User: The target is 3-deoxy-7-phosphoheptulonate synthase, the first enzyme of the shikimate pathway.

Its sequence is: MSRDPKNPLADSRTERQTSLSAGQYAHPEVSGSMAYHRVLRRVHPDDTIVAVRGVAIGGQELALIAGPCAVESAQQLMTAAEKAAASGAHLLRGGAFKLRTSPYAFSGLGEAGLKLLSEARRVSGLPIVTEVVDEESVLLAAAHADMLQIGTRNMHNYVLLKQAAATGKPILLKRGMAATLDEFLHAAEYVLAAGNSQVVLCERGIRTFSDFTRNTLDLNIVPALKQLTHLPVITDPSHGTGRAELVAPMARASIAAGADGVLIEMHPEPEHALSDGYQSLDPEEFSELVGDLARLAPIVGRTLSRRGK

The starting design is a 70-residue minibinder: SHPGDTPEQSFMRMLRIALEIAREHQEAADAGAPPEEVAANRNLLLNLLKIILRKHPGEENAQLVHLLFD

The two are predicted to dock like this:
Amino acid sequence: MSRDPKNPLADSRTERQTSLSAGQYAHPEVSGSMAYHRVLRRVHPDDTIVAVRGVAIGGQELALIAGPCAVESAQQLMTAAEKAAASGAHLLRGGAFKLRTSPYAFSGLGEAGLKLLSEARRVSGLPIVTEVVDEESVLLAAAHADMLQIGTRNMHNYVLLKQAAATGKPILLKRGMAATLDEFLHAAEYVLAAGNSQVVLCERGIRTFSDFTRNTLDLNIVPALKQLTHLPVITDPSHGTGRAELVAPMARASIAAGADGVLIEMHPEPEHALSDGYQSLDPEEFSELVGDLARLAPIVGRTLSRRGK
Amino acid sequence: SHPGDTPEQSFMRMLRIALEIAREHQEAADAGAPPEEVAANRNLLLNLLKIILRKHPGEENAQLVHLLFD
């Protein structure tokens, strides 16, 4: 029989019967001390607002990140950038370096892709978010991108987290596919402990026994994180569902759950995408979603300004 | 990193990346980049050099970085 029915796995000697939320679920090897404290709202009560080339994430305005999974060509990327900007996205995303499990899968354009992203920023005015995967990509991406994404497979790559943090760039930290809330906050703590507080947390689906969707988008974590941490929280329903027809409903649900924004894969021609086309919206679908989010935002006490208004 | 790199090979490859970044920053400055951009570029380069030296510590490596970027 558990001594604490709210936390039956807690060691009663080191996890007092209290209403403290994060400490009740701390990883076992840190149960006698806090594994993280810089990320906690108890320690830092004011919201962290991350500025990415003048775009605020975590403020009152919802932040919309849109763009293709991978940079494929100049034409593909510039079209995506122009459509994203016209639809009201605040940041452009596109992968130049891809972690793959097959030597035959498209691994991205590398540095050439980063230069295309710089050009897309110039043409569209959108700040650039791109994934880093190793020490070289950190150096190269930091020279071109405004925000560095740590992908789901690298959430526990603490060396990479410290290196990305040391660039001084804002970090988009994606949750690991099997990561608990405590593990996710612990990973973010590495970035803050390295002296970089410009961290945005991104829920993008976890693996569960449910198999209709690519992942299970854990919307429960959104209000929990908003209570427990001062860091901005966004979701990625493109990866969370893996099904383009489910992206819009789950993006709307994310905002209703209290997310500070969403990341949406958008490709000018999803049927011809080199990566992840089946979960990408086309530009018209994305524009319609932005309209929905603008109407939803005031219901949850947020704003989303439409371009040209 | 490349598979099979020695620590020295890895250091030199990262250093070449930083040198190319510095060259591109100088080209932007020569082309009239705004002062705030030039300052931000300088700060970024300093951060990248710190990353490289943390990965590849040592007086010899630090001296080479100072020689090439000073």
């Amino acid at each position: 029989m558990s001594r604490d029915p709210k936390n039956p796995l807690a060691d009663s000697r080191t996890e007092r019967q209290t209403s403290l939320s994060a400490g009740q679920y701390a990883h076992p090897e840190v149960s006698g001390s806090m594994a993280y404290h810089r990320v906690l709202r108890r320690v830092h009560p004011d919201d962290t607002i991350v500025a990415v080339r003048g775009v605020a994430i975590g403020g009152q305005e919802l932040a919309l990140i849109a763009g293709p999974c991978a940079v494929e060509s100049a034409q593909q990327l510039m079209t995506a950038a122009e459509k994203a900007a016209a639809s009201g996205a605040h940041l452009l995303r596109g992968g130049a370096f891809k972690l793959r499990t097959s030597p035959y899968a498209f691994s991205g354009l590398g540095e050439a892709g980063l230069k295309l992203l710089s050009e897309a920023r110039r043409v569209s005015g959108l700040p650039i978010v791109t994934e880093v995967v190793d020490e070289e990509s950190v150096l190269l991406a930091a020279a071109h991108a405004d925000m560095l994404q740590i992908g789901t497979r690298n959430m526990h790559n603490y060396v990479l987290l410290k290196q990305a943090a040391a660039t001084g760039k804002p970090i988009l930290l994606k949750r690991g596919m099997a990561a608990t809330l405590d593990e996710f906050l612990h990973a973010a703590e590495y970035v803050l402990a390295a002296g970089n507080s410009q961290v945005v947390l991104c829920e993008r689906g976890i693996r569960t026994f449910s198999d209709f969707t690519r992942n299970t988008l854990d919307l429960n974590i959104v209000p929990a994180l908003k209570q427990l941490t001062h860091l901005p929280v966004i979701t990625d329903p493109s990866h969370g569902t893996g099904r383009a027809e489910l992206v819009a409903p789950m993006a709307r649900a994310s905002i209703a759950a209290g997310a500070d924004g969403v990341l949406i894969e958008m490709h000018p021609e999803p049927e011809h995408a080199l990566s992840d086309g089946y979960q990408s919206l086309d530009p018209e679908e994305f524009s319609e979603l932005v309209g929905d989010l603008a109407r939803l935002a005031p219901i949850v006490g947020r704003t989303l300004s439409r371009r040209g208004k | 990193s490349h598979p099979g790199d020695t620590p020295e090979q890895s250091f030199m490859r990262m250093l070449r990346i930083a040198l190319e970044i510095a060259r591109e920053h100088q080209e932007a400055a020569d082309a009239g980049a705004p002062p705030e951009e030039v300052a931000a570029n300088r700060n970024l380069l300093l951060n990248l050099l710190k990353i490289i030296l943390r990965k590849h510590p040592g007086e010899e490596n630090a001296q080479l970085v100072h020689l090439l970027f000073d």

Where does it sit on the target?

Reply: It covers a mostly helical site. The target's L139, L140, A142 and A143 form a nonpolar patch, with A166 and T167 alongside and the charged E111, K115, E135, E136 and K169 around it. The binder meets this surface with helices 1 and 2. All structures and changes in binding described here are computed, and none is measured.

User: What happens in the first round, with I51Q?

Reply: I51Q is a far poorer predicted binder than the start. The binder's I51, on helix 2, rests against the target's A166 and T167, whereas the glutamine variant cannot be placed reliably. A polar amide probably substitutes badly for that hydrophobic contact.

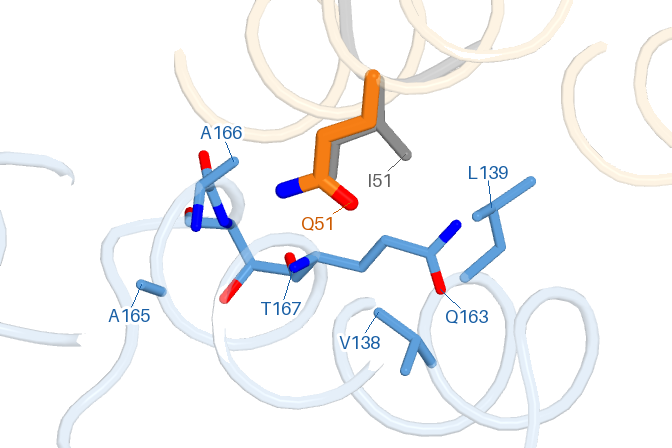
I51Q is overlaid on the earlier pose near target Q163, A166 and T167, with the old side chain gray, the new one orange and target residues blue. Each close-up shows one of several predicted models, with close polar atoms joined by dashes; some don't hold up in repeat predictions, and the text doesn't count them.

User: And L48T, on the same helix?

Reply: L48T is predicted to impair binding severely. The leucine lies against the target's L139, and with threonine no convincing complex emerges. Being shorter and more polar, threonine may leave L139 poorly covered.

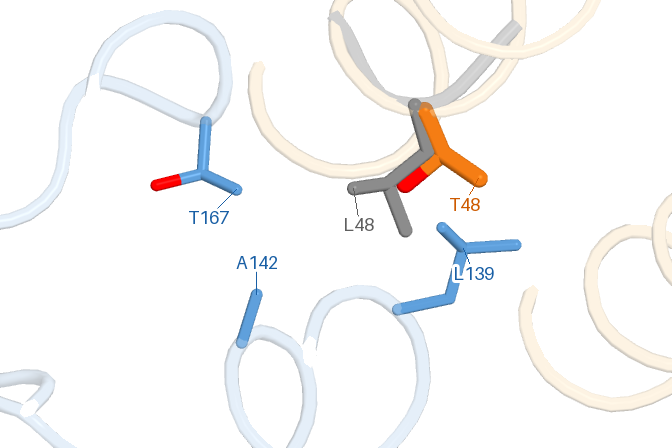
L48T is laid onto the earlier pose beside target L139, A142 and T167.

User: How does E24Q on helix 1 fare?

Reply: The predicted effect is neutral. The binder's E24 forms a salt bridge with the target's K115 but also sits near its negatively charged E111. Glutamine only grazes these residues and H144, so losing an attraction and a repulsion together may cancel out. The swap is not kept.

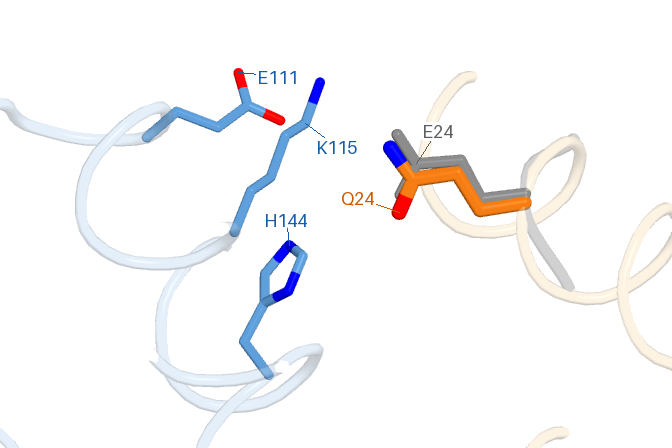
E24Q is shown with target E111, K115 and H144.

User: What about M14R?

Reply: M14R is computed to be highly unfavorable. Methionine, on helix 1, contacts the target's E135 and L139, while the arginine variant has no dependable placement. Although arginine could in principle pair with E135, its bulky charged end may fit badly beside L139.

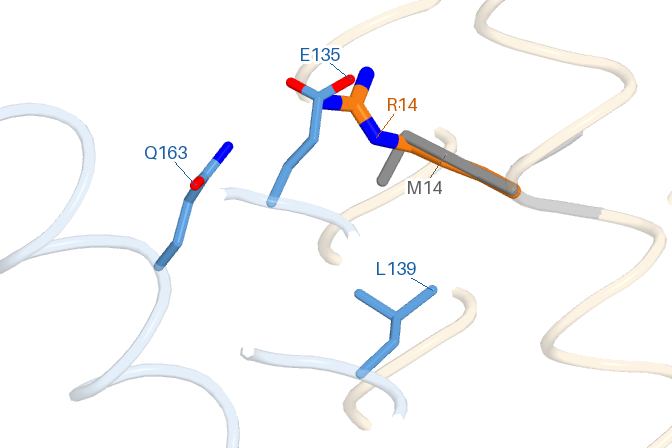
M14R is superposed on the earlier pose near target E135, L139 and Q163.

User: What does L48K do?

Reply: It is predicted to be very damaging. The model no longer settles on a bound arrangement, plausibly because replacing leucine with lysine would bury a charge against the target's nonpolar L139.

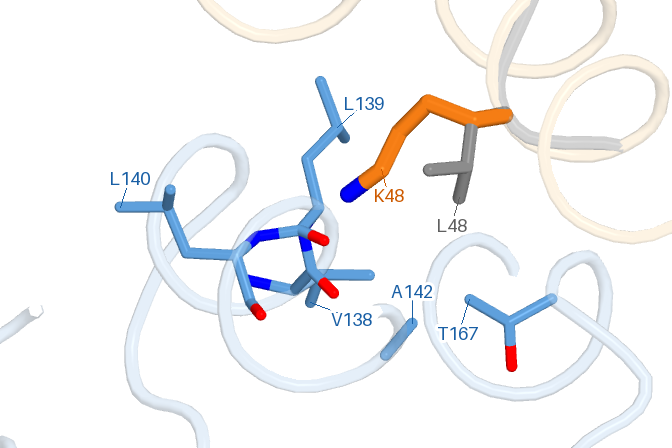
L48K appears on the earlier pose with target V138, L139 and A142.

User: And lysine at another position, I51K?

Reply: The predicted effect is strongly negative. Where isoleucine fits against the target's A166 and T167, lysine leaves the binder's position uncertain. Neither of those residues can balance a positive charge, which may be the difficulty. The start remains the best design so far.

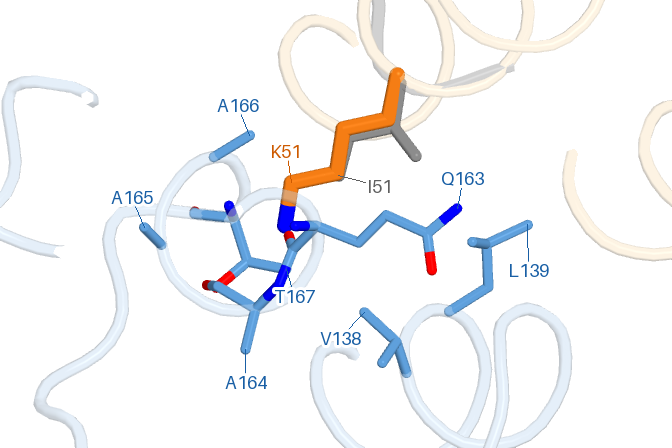
I51K is overlaid on the earlier pose among target Q163, A166 and T167.

User: How does M14Q compare?

Reply: M14Q is predicted to be tolerated, with no real gain, and is not carried forward. Glutamine keeps methionine's contact with the target's L139 but loses the one with E135. Set beside M14R, this suggests that the position accepts some polarity if the side chain is uncharged and of similar size.

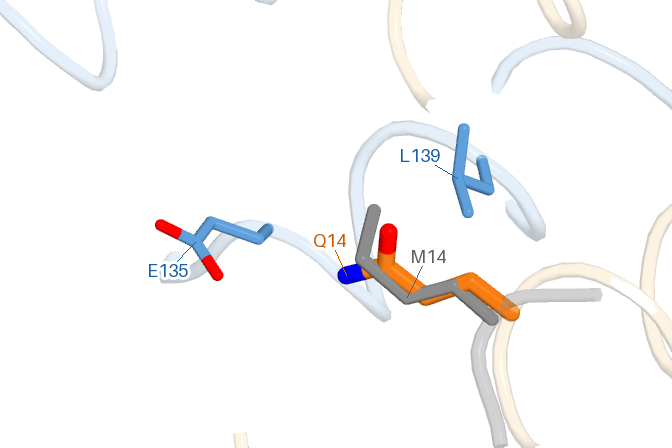
M14Q is shown beside target E135 and L139.

User: What comes of the pair R13Y+I52G?

Reply: Together they give a much poorer predicted binder. In the start, R13 on helix 1 forms a salt bridge with the target's E136, and I52 on helix 2 touches its L139. The variant yields no trustworthy complex. Tyrosine lacks the charge, while glycine removes a side chain and tends to destabilize helices, so either swap or both could be responsible.

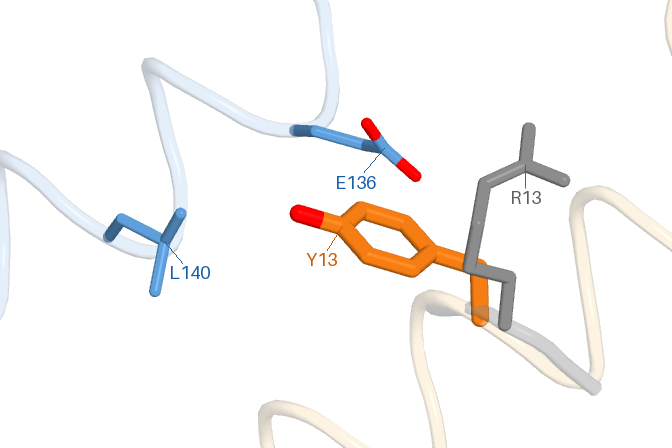
R13Y is laid onto the earlier pose near target E136 and L140.

User: And S1H, at the binder's N-terminus?

Reply: Predicted binding is essentially unchanged. Serine in this loop just brushes the target's D134 and E135, and histidine just brushes D134. The position seems too peripheral to matter much, and serine stays.

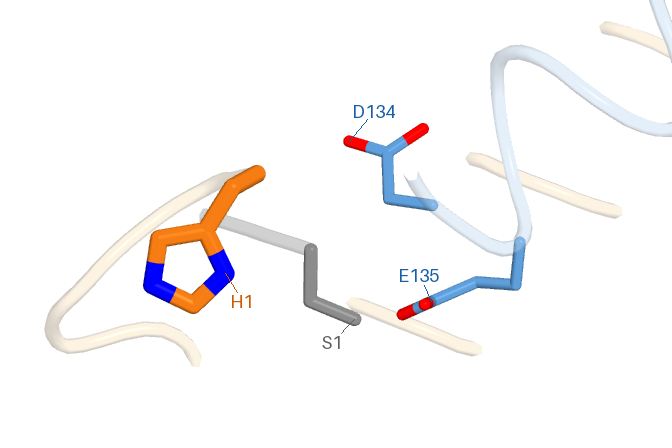
S1H is shown with target D134 and E135.

User: What is the outcome of E20R?

Reply: E20R is predicted to improve binding. Glutamate at this helix 1 position makes no lasting contact, whereas arginine forms a salt bridge with the target's E111. Its length and positive charge probably suit this acidic edge of the site. The binder's M14 also gains contact with the target's E136. This variant becomes the best design so far.

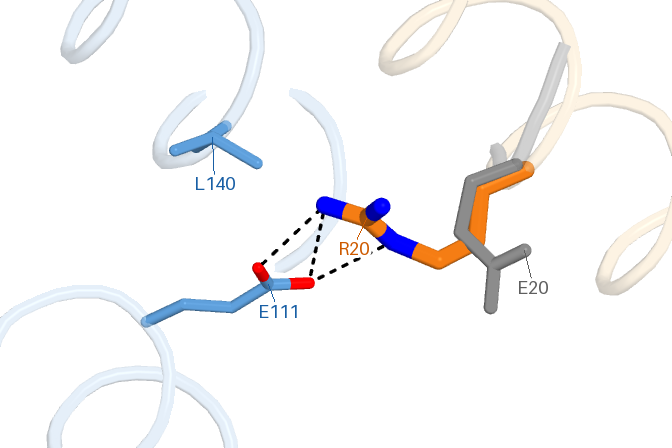
E20R is shown near target E111 and L140.

User: With R20 in place, what does E24D do?

Reply: E24D is computed to be about neutral. In this design the glutamate only skims the target's K115, and the shorter aspartate has no consistent partner, so there is apparently little to lose. The contact between binder M14 and target E136 also disappears, without evident cost. The swap is not adopted.

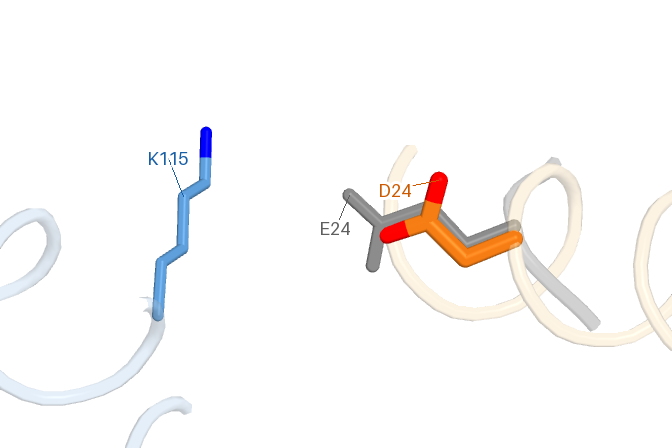
E24D is shown with target K115.

User: What if I51K is made in the E20R design?

Reply: It is again predicted to impair binding greatly. Isoleucine here nestles against the target's Q163, A166 and T167, and with lysine the binder cannot be positioned with confidence. The added salt bridge on helix 1 does not appear to compensate.

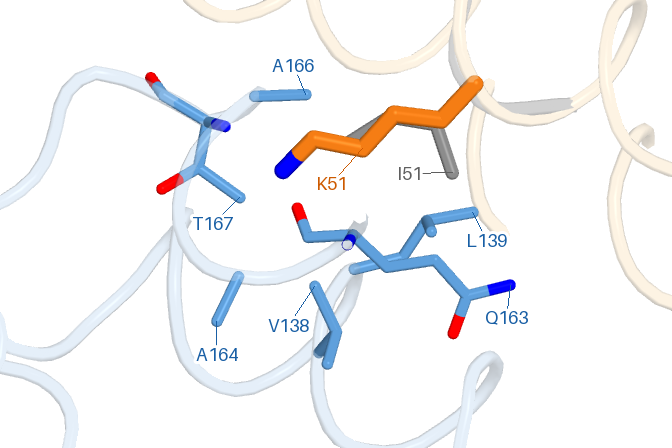
I51K is superposed on the earlier pose beside target L139, Q163, A166 and T167.

User: How about L48Y+I51A?

Reply: This pair is computed to be very unfavorable. The binder's L48 normally meets the target's L139, and I51 meets Q163, A166 and T167, but the variant's contacts are too uncertain to describe. Tyrosine may crowd the interface while alanine leaves a gap, though this round cannot separate their effects.

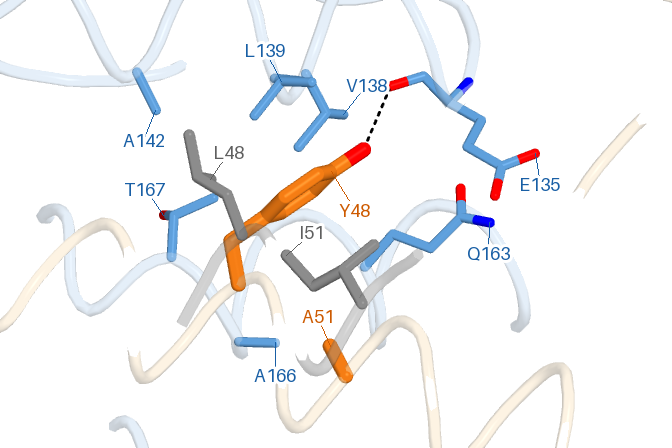
L48Y+I51A is shown with target L139, A142, Q163, A166 and T167.

User: What happens with M14L?

Reply: M14L is a better predicted binder than the best design so far. Leucine touches the same target residues as methionine, namely E135, E136 and L139, so the contacts alone do not explain the gain. Perhaps the less flexible leucine gives up less freedom on binding. The design now carries E20R+M14L.

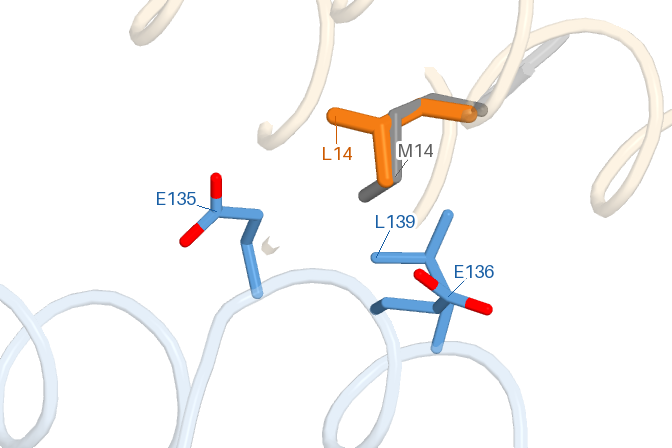
M14L is shown against target E135, E136 and L139.

User: And L44D?

Reply: L44D has a large negative predicted effect. The leucine, on helix 2, leans on the target's A142, and the aspartate variant finds no reliable fit. A carboxylate would probably have to shed water beside alanine's methyl group, with little in return. Leucine stays.

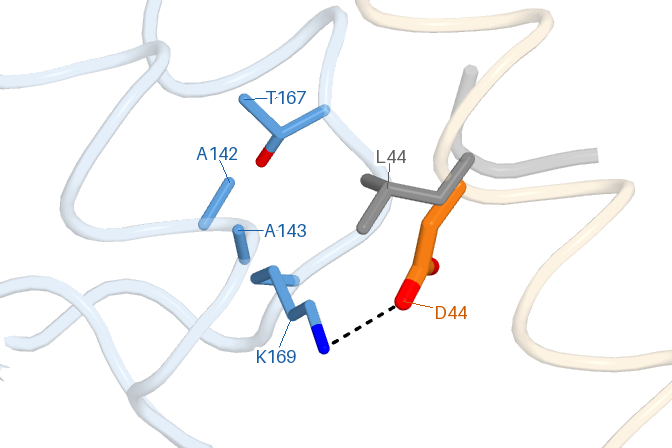
L44D is shown near target A142, A143, T167 and K169.

User: What does E24M+H25F give?

Reply: The pair is predicted to be advantageous. Beforehand, the binder's E24 lies near the like-charged target E111, and H25 has no stable contact. Afterward, M24 rests on the target's A143 and H144, and F25 also reaches A143. Elsewhere, binder R13 gains a salt bridge with target E136, while binder I21 and L44 pick up target L139 and T167, respectively.

Helix 1 probably benefits from a longer nonpolar face and perhaps less repulsion, but neither swap can be credited alone. Both join E20R+M14L in the best design so far.

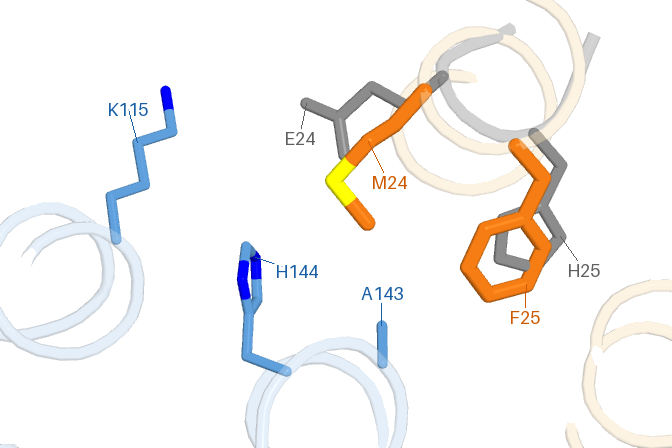
E24M+H25F is shown with target K115, A143 and H144.

User: How does I17V+I51H fare?

Reply: It is predicted to be highly damaging and is not kept. On helix 1, valine retains isoleucine's contacts with the target's E136, L139 and L140. On helix 2, histidine still touches the target's Q163 and A166 and adds a hydrogen bond to E135, but loses T167. The binder's N47 also loses its packing and backbone hydrogen bond with T167, and R13 loses its salt bridge to E136.

These changes and the earlier rounds cast suspicion on I51H, although a contribution from I17V cannot be excluded.

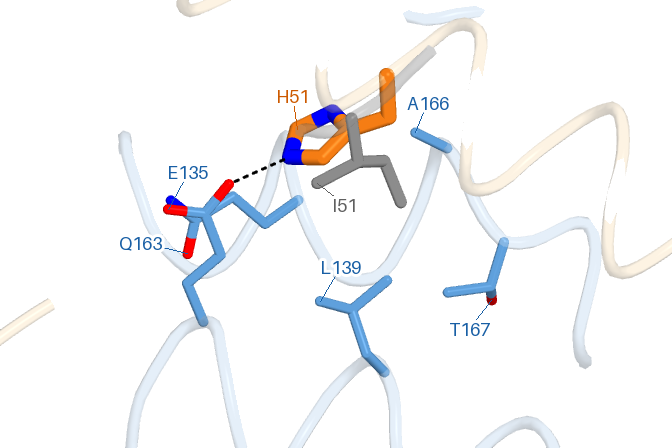
I51H is shown among target E135, L139, Q163, A166 and T167.

User: Which design is best overall?

Reply: The one carrying M14L+E20R+E24M+H25F is a far better predicted binder than the start, and its interface is modelled with confidence.

Its sequence is: SHPGDTPEQSFMRLLRIALRIARMFQEAADAGAPPEEVAANRNLLLNLLKIILRKHPGEENAQLVHLLFD

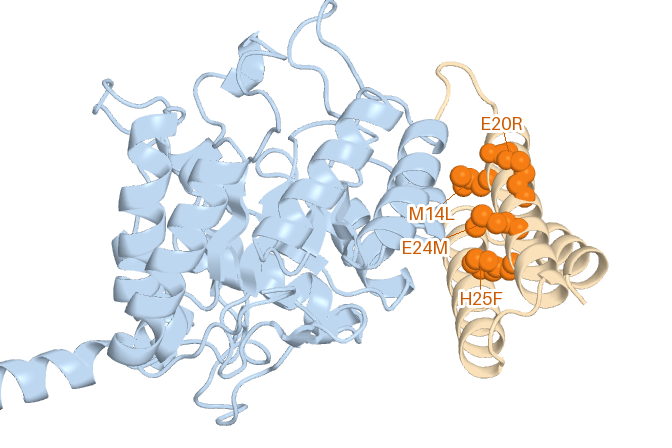
The whole final complex shows the target in pale blue and the binder in pale orange, with the M14L+E20R+E24M+H25F side chains as orange spheres.

User: What does this target want from a binder?

Reply: The predictions favor a hydrophobic center around the target's L139, supplied by the binder's L14, I17 and I21 on helix 1 and L48 and I52 on helix 2. Beside it, they favor aliphatic side chains at binder positions 44 and 51: leucine against the target's A142, and isoleucine against its Q163, A166 and T167. The binder's N47 adds a hydrogen bond to the backbone of T167. Methionine and phenylalanine together at positions 24 and 25 extend the nonpolar cover over the target's A143 and toward H144.

Around the rim, the favored design sets positive side chains opposite the target's glutamates: R20 with E111, R13 with E136, and K55 with E135. Of these, only R20 is supported by a swap made on its own.

The predictions argue against lysine or glutamine at binder position 51, lysine or threonine at 48, aspartate at 44, and arginine at 14. They also disfavor the pairs R13Y+I52G, L48Y+I51A and I17V+I51H, each of which reshapes the central packing. Charge appears to serve best at the edge, where it has an opposite partner, with well-fitting nonpolar side chains in the middle.